Reshaping a nanobody against a FimD/PapC C-terminal domain-containing protein

The target is a FimD/PapC C-terminal domain-containing protein from Gammaproteobacteria.

Target sequence, possibly a single domain of the protein: QKFDLFNKAIGYAKLDTRKGYQIIGVIRLADGSHPPLGISVKDETSHKELGLVADGGFVYLNGIQDDNKLALRWGDKSCFIQPPNSSNLTTGTAILPCISQN

Starting nanobody, numbered sequentially rather than by an antibody scheme: QVQLQESGGGLVQAGGSLRLSCAKSGRTYSINAMGWFRQAPGKEREFVAAIIWSNGRTNYADSVKGRFTILRDKGMNTAYLQMNSLEPEDTAVYYCAAFVWDDDAEKQRIFWGQGTQVTVSS

The two are predicted to dock like this:
């Protein structure tokens, strides 16, 4: 029916969009260093960029959902971040460990 | 082009207070967050405080928590850093940063101020 055509177009845009939560933190690798300036932080599943690495490993990330796994890649290196749960966003400096996979 | 104008720096005795401000002007972007970073001589620029523009949620470096407060005025596109109980170790150039969303490029952009010196004498 005609209504179904309009609903598919409008519904597709609405159904595919979900607002996540925001994280401010500092990314650290196992050796205490941080990723290079300008590296993208992406959701591993959707590949959507959720933020960029700033000086000293600082990030503002938007659109995080619980159970996201975040990926950073530069050169031949990569590491992954498990973001803090949405219930933990009201406290302290968020150190975001970025763990290399074997 | 985006302009970030910091002000409020200066020389202060240990235990004193200063208030920094940073006004964003120029091209209109959606502000995601604003924050303050600092750099002492010979050190890397480090995070101090940030505020999420939409909901006012804040985050602080452990070294300043309880002493510094970040505030925002959304109408003036201005962030403030109230610095209390200053210590000589707080001496640094303080930089304002604006984390914005560029709709045309569909990406985050980061703009930096030129910095303002804060010197805390013993």
């Amino acid at each position: 029916q005609k209504f179904d055509l309009f609903n598919k177009a409008i519904g597709y845009a609405k159904l595919d969009t979900r607002k996540g939560y925001q994280i401010i933190g500092v990314i650290r690798l196992a050796d205490g260093s941080h990723p290079p300036l300008g590296i993208s932080v992406k959701d591993e599943t959707s590949h959507k960029e959720l933020g960029l690495v700033a000086d000293g490993g600082f990030v503002y990330l938007n659109g995080i959902q619980d159970d996201n796994k975040l990926a950073l890649r530069w050169g031949d290196k990569s590491c992954f971040i498990q973001p803090p749960n949405s219930s933990n966003l009201t406290t302290g400096t968020a150190i975001l460990p970025c763990i290399s996979q074997n | 082009q985006v302009q970030l104008q910091e002000s409020g720096g200066g020389l202060v005795q240990a235990g004193g207070s200063l208030r920094l401000s940073c006004a964003k002007s120029g091209r209109t972007y959606s502000i995601n967050a604003m924050g303050w970073f600092r750099q002492a001589p010979g050190k890397e620029r480090e995070f101090v405080a940030a505020i999420i523009w939409s909901n006012g949620r804040t985050n602080y470096a452990d070294s300043v928590k309880g002493r510094f407060t970040i505030l925002r005025d959304k109408g003036m596109n201005t962030a403030y850093l109230q610095m209390n109980s200053l210590e000589p170790e707080d001496t640094a150039v303080y930089y304002c940063a604006a984390f914005v969303w560029d709709d045309d490029a569909e990406k985050q952009r980061i703009f930096w101020g030129q910095g303002t010196q804060v010197t805390v004498s013993s």

Every structure and every effect on binding described here is computed, and none has been measured.

1. What happens if we swap isoleucine 52 to methionine and asparagine 55 to leucine, both in the nanobody's CDR2? The pair is predicted to diminish binding. In the starting design, Ile52 rests against the target's Gln22, Ile24 and Tyr60, while Asn55 only grazes that same Gln22. The variant cannot be placed reliably on the target, so there are no new contacts to explain the loss, and neither swap can be singled out. The starting design remains the running best.

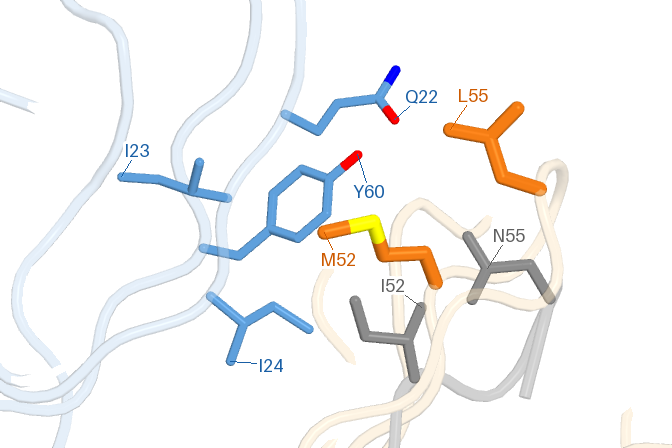
Isoleucine 52 to methionine and asparagine 55 to leucine, with old side chains in gray, new ones in orange, and target residues Gln22, Ile23, Ile24 and Tyr60 in blue. Throughout, dashed lines are the polar contacts of just the one model drawn; the text counts only contacts that most of the models share.

2. How about asparagine 32 to glutamine in CDR1, together with isoleucine 52 to threonine? This round is predicted to boost binding, and both swaps enter the running best. Gln32 lies against the target's Tyr60, as asparagine does, and adds a hydrogen bond to it through its own backbone. Thr52 gives up the target's Ile24, stays against Gln22 and Tyr60, and also hydrogen-bonds to that tyrosine. Elsewhere, the nanobody's Glu44 and Asn59 gain hydrogen bonds to the target's backbone. A tyrosine offers a hydroxyl as well as a ring, so polar neighbors may suit it, though the credit cannot be divided between the swaps.

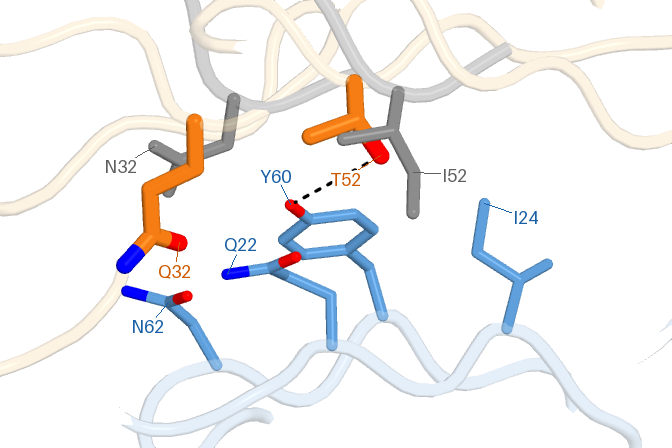
Asparagine 32 to glutamine and isoleucine 52 to threonine, beside the target's Gln22, Ile24, Tyr60 and Asn62.

3. What does glutamine 108 to methionine do in CDR3? It is predicted to diminish binding, so glutamine stays. Gln108 lies along the target's Gly51 and Leu52, and its side chain hydrogen-bonds to the target's backbone at Leu52 and Tyr60. Methionine retains only a bond from its own backbone to the target's Glu49. It has similar reach but no amide, and the missing amide probably costs more than the new contacts elsewhere return.

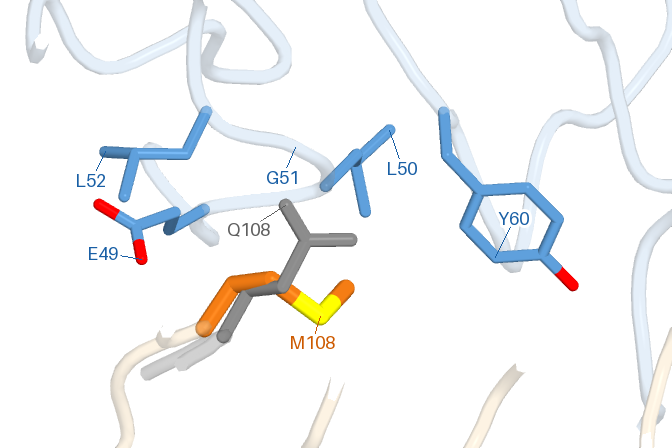
Glutamine 108 to methionine, with target residues Glu49, Gly51, Leu52 and Tyr60.

4. Suppose we swap glutamine 32 to aspartate: what follows? The swap is predicted to boost binding and is carried forward. Asp32 loses glutamine's backbone hydrogen bond to the target's Tyr60 but still rests against that residue, and it forms a salt bridge with the target's Arg18. The nanobody's Trp101 also settles against Arg18, and its Arg45 pairs with the target's Asp55, although the bonds that Glu44 and Asn59 gain in round 2 disappear. The new charge pairing seems to outweigh both these losses and the closeness of Asp32 to another negative charge, the target's Asp16.

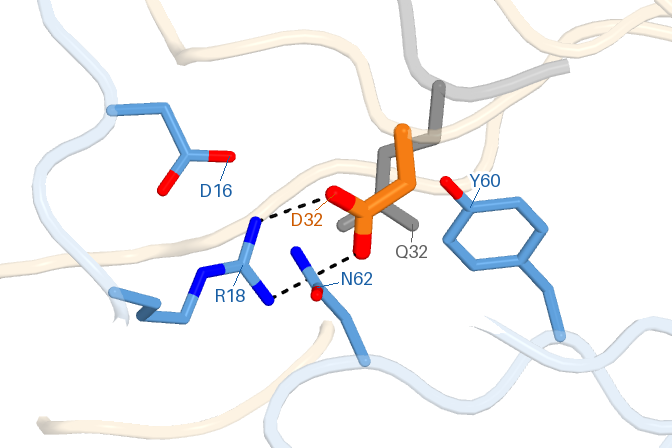
Glutamine 32 to aspartate, among the target's Asp16, Arg18, Tyr60 and Asn62.

5. Next door in CDR1, what comes of alanine 33 to leucine? The prediction is a boost in binding, and Leu33 joins Asp32 and Thr52 in the running best. Alanine and leucine both touch the target's Tyr60, and the nanobody's Thr52 now stops resting against it. No new partner appears to explain the gain, but the larger hydrophobic side chain may fill the space beside the ring more completely.

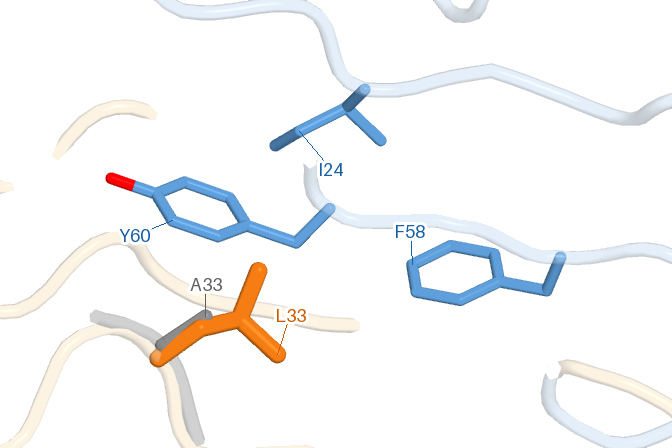
Alanine 33 to leucine, near the target's Ile24, Phe58 and Tyr60.

6. What would you expect from arginine 57 to glutamine in CDR2? Predicted binding is about the same, and the running best keeps arginine. Arg57 hydrogen-bonds to the backbone of the target's Thr90 and Thr91 and leans on Thr91. Glutamine preserves only the bond to Thr91, which suggests that the other contacts with this target loop add little.

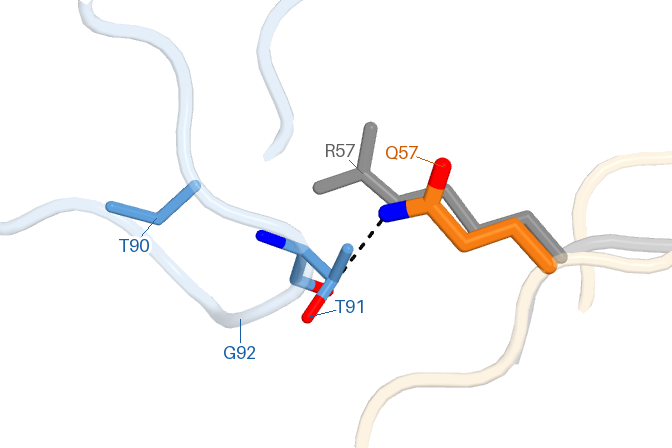
Arginine 57 to glutamine, alongside target residues Thr90, Thr91 and Gly92.

7. And if we combine alanine 50 to arginine in CDR2 with arginine 109 to proline in CDR3? Together they are predicted to diminish binding sharply, and both are dropped. In the running best, Ala50 just brushes the target's Phe58, and Arg109 has no lasting contact with the target. The variant finds no dependable binding position. A long, charged side chain may not fit beside Phe58, or proline may distort CDR3 next to the nanobody's Gln108, but this round cannot tell us which.

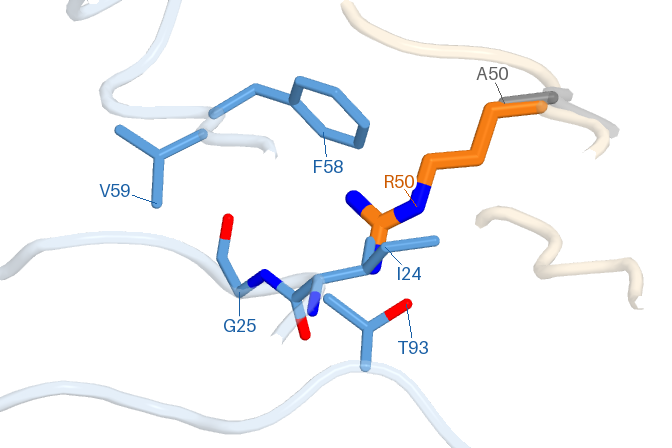
Alanine 50 to arginine, with the variant laid onto the earlier design's pose near the target's Ile24, Phe58 and Thr93.

8. How does the design respond to tryptophan 101 to lysine in CDR3? Predicted binding diminishes greatly, so tryptophan is retained. Trp101 lies against the target's Arg18, whereas lysine finds no stable partner. The salt bridge from the nanobody's Asp32 to Arg18 also goes, as does the packing of its Gln108 against the target's Leu52. A broad aromatic ring is a good surface for arginine's flat, charged end and may hold it in place for Asp32, while a positive lysine would tend to repel it.

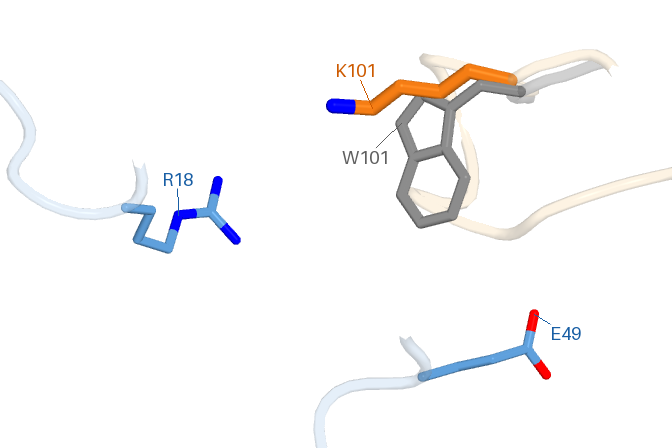
Tryptophan 101 to lysine, with the target's Arg18 and Glu49.

9. What about arginine 57 to isoleucine? This leaves predicted binding essentially unchanged, and the running best stands. Isoleucine's side chain cannot hydrogen-bond to the target's Thr90 and Thr91 as arginine's does, and it makes no persistent contact at all. That it fares about as well suggests that a visible hydrogen bond need not be a valuable one, perhaps because water serves this loop equally well.

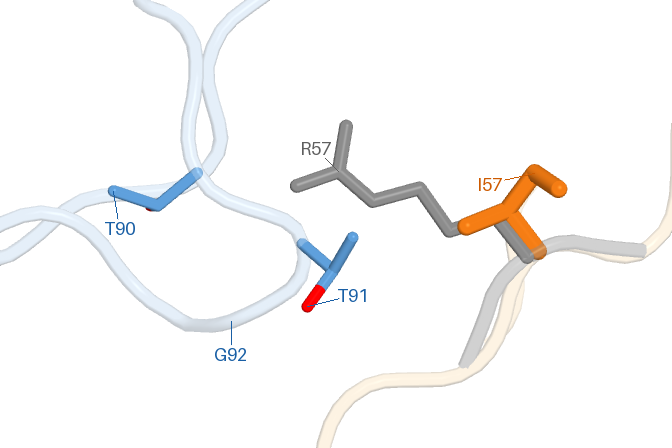
Arginine 57 to isoleucine, next to the target's Thr90, Thr91 and Gly92.

10. Where do aspartate 32 to valine and, in CDR3, isoleucine 110 to leucine take us? They are predicted to diminish binding, and neither is kept. Val32 still touches the target's Tyr60 and avoids the like charge of Asp16, but it cannot form the salt bridge with Arg18. Leu110 keeps isoleucine's contact with the target's Leu52 and adds Ala54, while the nanobody's Trp112 reaches the target's Asp55. The lost salt bridge plausibly outweighs the extra packing, though neither swap is tested alone.

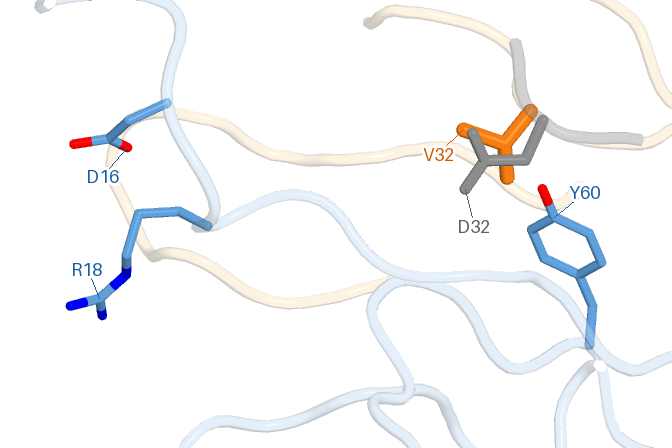
Aspartate 32 to valine, with target residues Asp16, Arg18 and Tyr60.

11. What if the swap is isoleucine 110 to asparagine? It is predicted to diminish binding steeply, and isoleucine remains. Ile110 sits against the target's Leu52, which asparagine scarcely reaches. Farther off, the nanobody's Phe37 leaves the target's Ala54, its Lys107 leaves the target's Glu49, and its Arg45 loses the salt bridge to the target's Asp55. A polar amide is a poor companion for leucine, and removing this hydrophobic contact appears to loosen the surrounding interface.

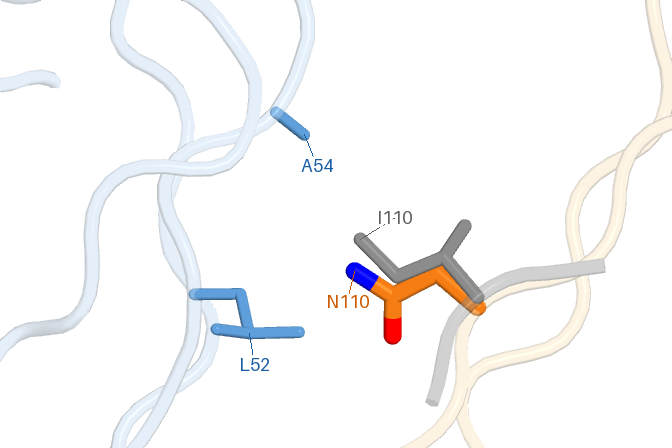
Isoleucine 110 to asparagine, beside the target's Leu52 and Ala54.

12. How does glutamine 108 to tyrosine fare? Binding is predicted to diminish, and the swap is set aside. Tyrosine keeps the backbone bond to the target's Glu49 and the contacts with Gly51 and Leu52, and it extends to Leu50. What it lacks are glutamine's side-chain hydrogen bonds to the target's backbone at Leu52 and Tyr60. Broader packing apparently does not replace them.

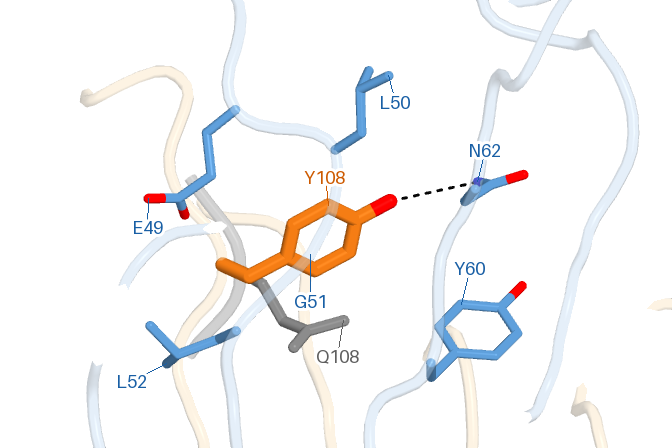
Glutamine 108 to tyrosine, shown with the target's Glu49, Leu50, Gly51, Leu52 and Tyr60.

13. What is the effect of leucine 33 to tyrosine? The swap is predicted to diminish binding severely, so the running best holds on to leucine. Where Leu33 touches the target's Tyr60, tyrosine also reaches Phe58, and the nanobody's Thr52 comes back against Tyr60. But the nanobody's Phe37 and Phe99 both lose the target's Phe58, and its Glu44 loses a hydrogen bond to the target's His34. The space seems roomy enough for leucine, while a rigid aromatic ring may displace its neighbors.

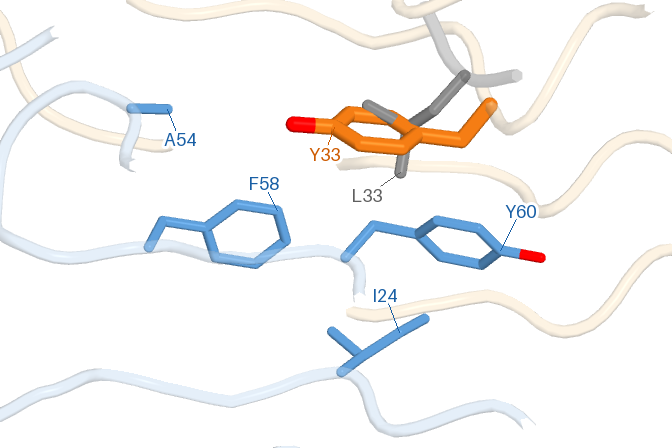
Leucine 33 to tyrosine, among target residues Ile24, Ala54, Phe58 and Tyr60.

14. What do lysine 107 to histidine and glutamine 108 to arginine do together in CDR3? Predicted binding is greatly diminished, and both are discarded. Lys107 lies against the target's Glu49, which histidine hardly meets. Arg108 runs along the target from Glu49 to Leu52 and hydrogen-bonds to its backbone at Glu49, Leu50 and Asn62, in place of Leu52 and Tyr60. The nanobody's Asp32 also loses its salt bridge with the target's Arg18. The new contacts may be worth less than those they replace, although either swap could be responsible.

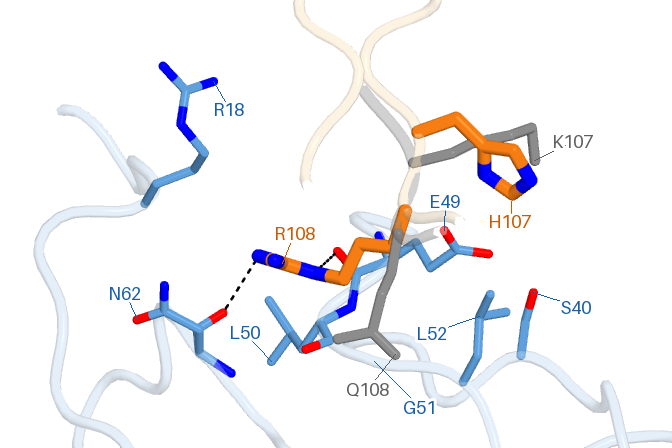
Lysine 107 to histidine and glutamine 108 to arginine, with the target's Arg18, Glu49, Leu50, Leu52 and Asn62.

15. In CDR1, what results from aspartate 32 to asparagine plus leucine 33 to alanine? This pair is predicted to diminish binding heavily and is not adopted. Asparagine lacks the charge that pairs Asp32 with the target's Arg18, and alanine offers less surface than leucine to the target's Tyr60. That reading agrees with rounds 4 and 5, but the variant yields no trustworthy arrangement on the target, so there are no contacts to confirm it.

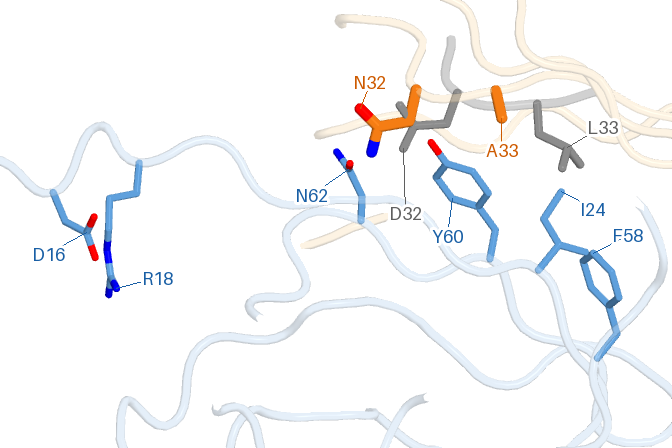
Aspartate 32 to asparagine and leucine 33 to alanine, near the target's Asp16, Arg18, Phe58 and Tyr60.

16. What should we make of arginine 57 to methionine? Predicted binding holds roughly level, and arginine stays in place. Methionine gives up the contacts with the target's Thr90 and Thr91 and settles on nothing else. With charged, polar and hydrophobic side chains all faring alike, this position appears to contribute little.

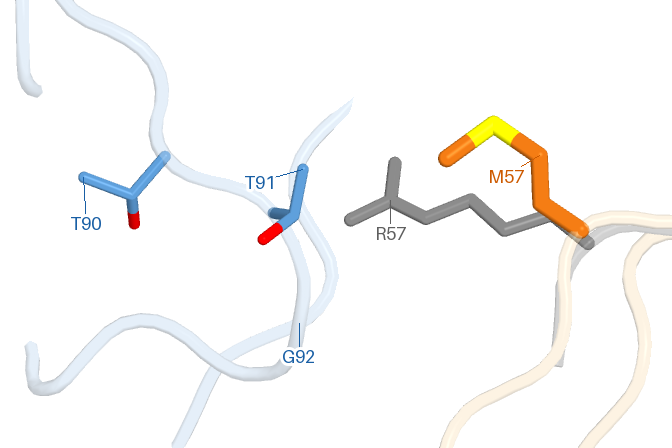
Arginine 57 to methionine, by target residues Thr90, Thr91 and Gly92.

17. How do aspartate 32 to lysine and, in CDR3, aspartate 103 to glutamine turn out? They are predicted to diminish binding by a wide margin, leaving the running best as it is. Lys32 still touches the target's Tyr60, but the salt bridge to Arg18 is gone. Gln103 loses aspartate's faint contact with the target's Lys14. The nanobody's Trp101, Lys107 and Gln108 also stop resting against the target's Arg18, Glu49 and Leu52, respectively. A positive charge facing Arg18 is the likelier cause, though the swap at 103 may share the blame.

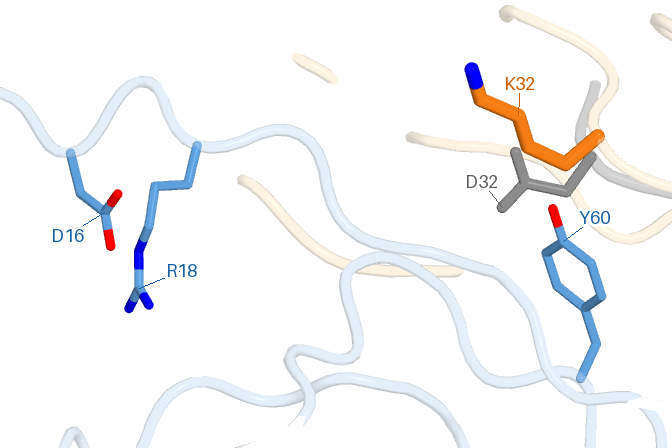
Aspartate 32 to lysine, alongside the target's Asp16, Arg18 and Tyr60.

18. What does glutamine 108 to isoleucine bring? It is predicted to diminish binding, and glutamine is kept. Isoleucine retains the backbone bond to the target's Glu49 and touches Gly51, but it loses the packing against Leu52 and the bonds to the backbone of Leu52 and Tyr60. The nanobody's Phe99 also slips off the target's Ala54. Every replacement tried at 108 lacks those side-chain bonds, which points to glutamine's amide as the feature that matters.

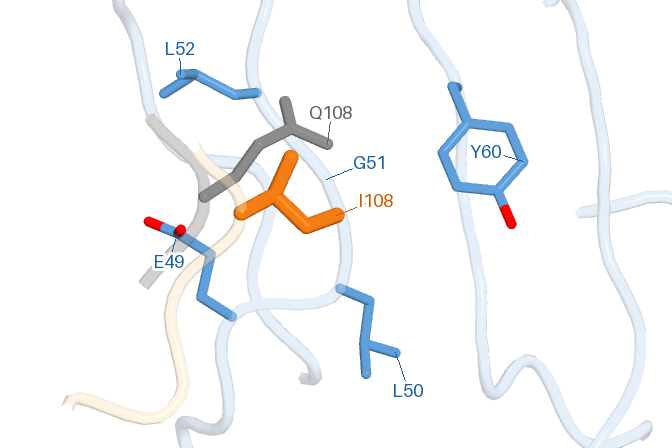
Glutamine 108 to isoleucine, with target residues Glu49, Gly51, Leu52 and Tyr60.

The best design overall is the one from round 5. Relative to the start it carries asparagine 32 to aspartate, alanine 33 to leucine and isoleucine 52 to threonine. Together these are predicted to boost binding greatly, and the interface is modelled with confidence.

Final nanobody: QVQLQESGGGLVQAGGSLRLSCAKSGRTYSIDLMGWFRQAPGKEREFVAAITWSNGRTNYADSVKGRFTILRDKGMNTAYLQMNSLEPEDTAVYYCAAFVWDDDAEKQRIFWGQGTQVTVSS

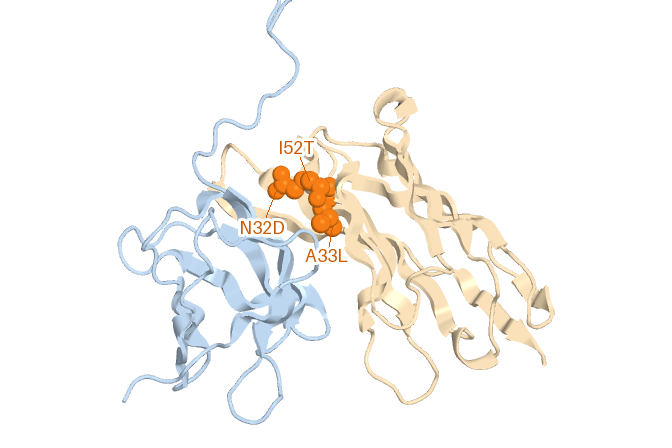
The whole final complex, with the target in pale blue, the nanobody in pale orange, and the side chains that differ from the start as orange spheres.

So what does this target want from a binder? Around the target's Arg18, the predictions favor a negative aspartate at nanobody position 32 and an aromatic tryptophan at 101. Beside the target's Tyr60, they favor a medium-sized hydrophobic leucine at 33. At the target's Leu52, they favor glutamine at 108 to hydrogen-bond with the backbone and a hydrophobic side chain such as isoleucine at 110. Threonine at 52 is carried along but never tested alone. The nanobody's Phe37, Phe47 and Phe99 cover the target's Phe58, and its Glu44 and Arg45 meet the target's His34 and Asp55, though no round varies them.

The predictions weigh against a bulky tyrosine at 33, lysine at 101, a polar asparagine at 110 and every replacement tried at 108. Removing the negative charge at 32 also fares poorly, although always in company with another swap. Position 57 tolerates each side chain tried, with no predicted gain from any of them.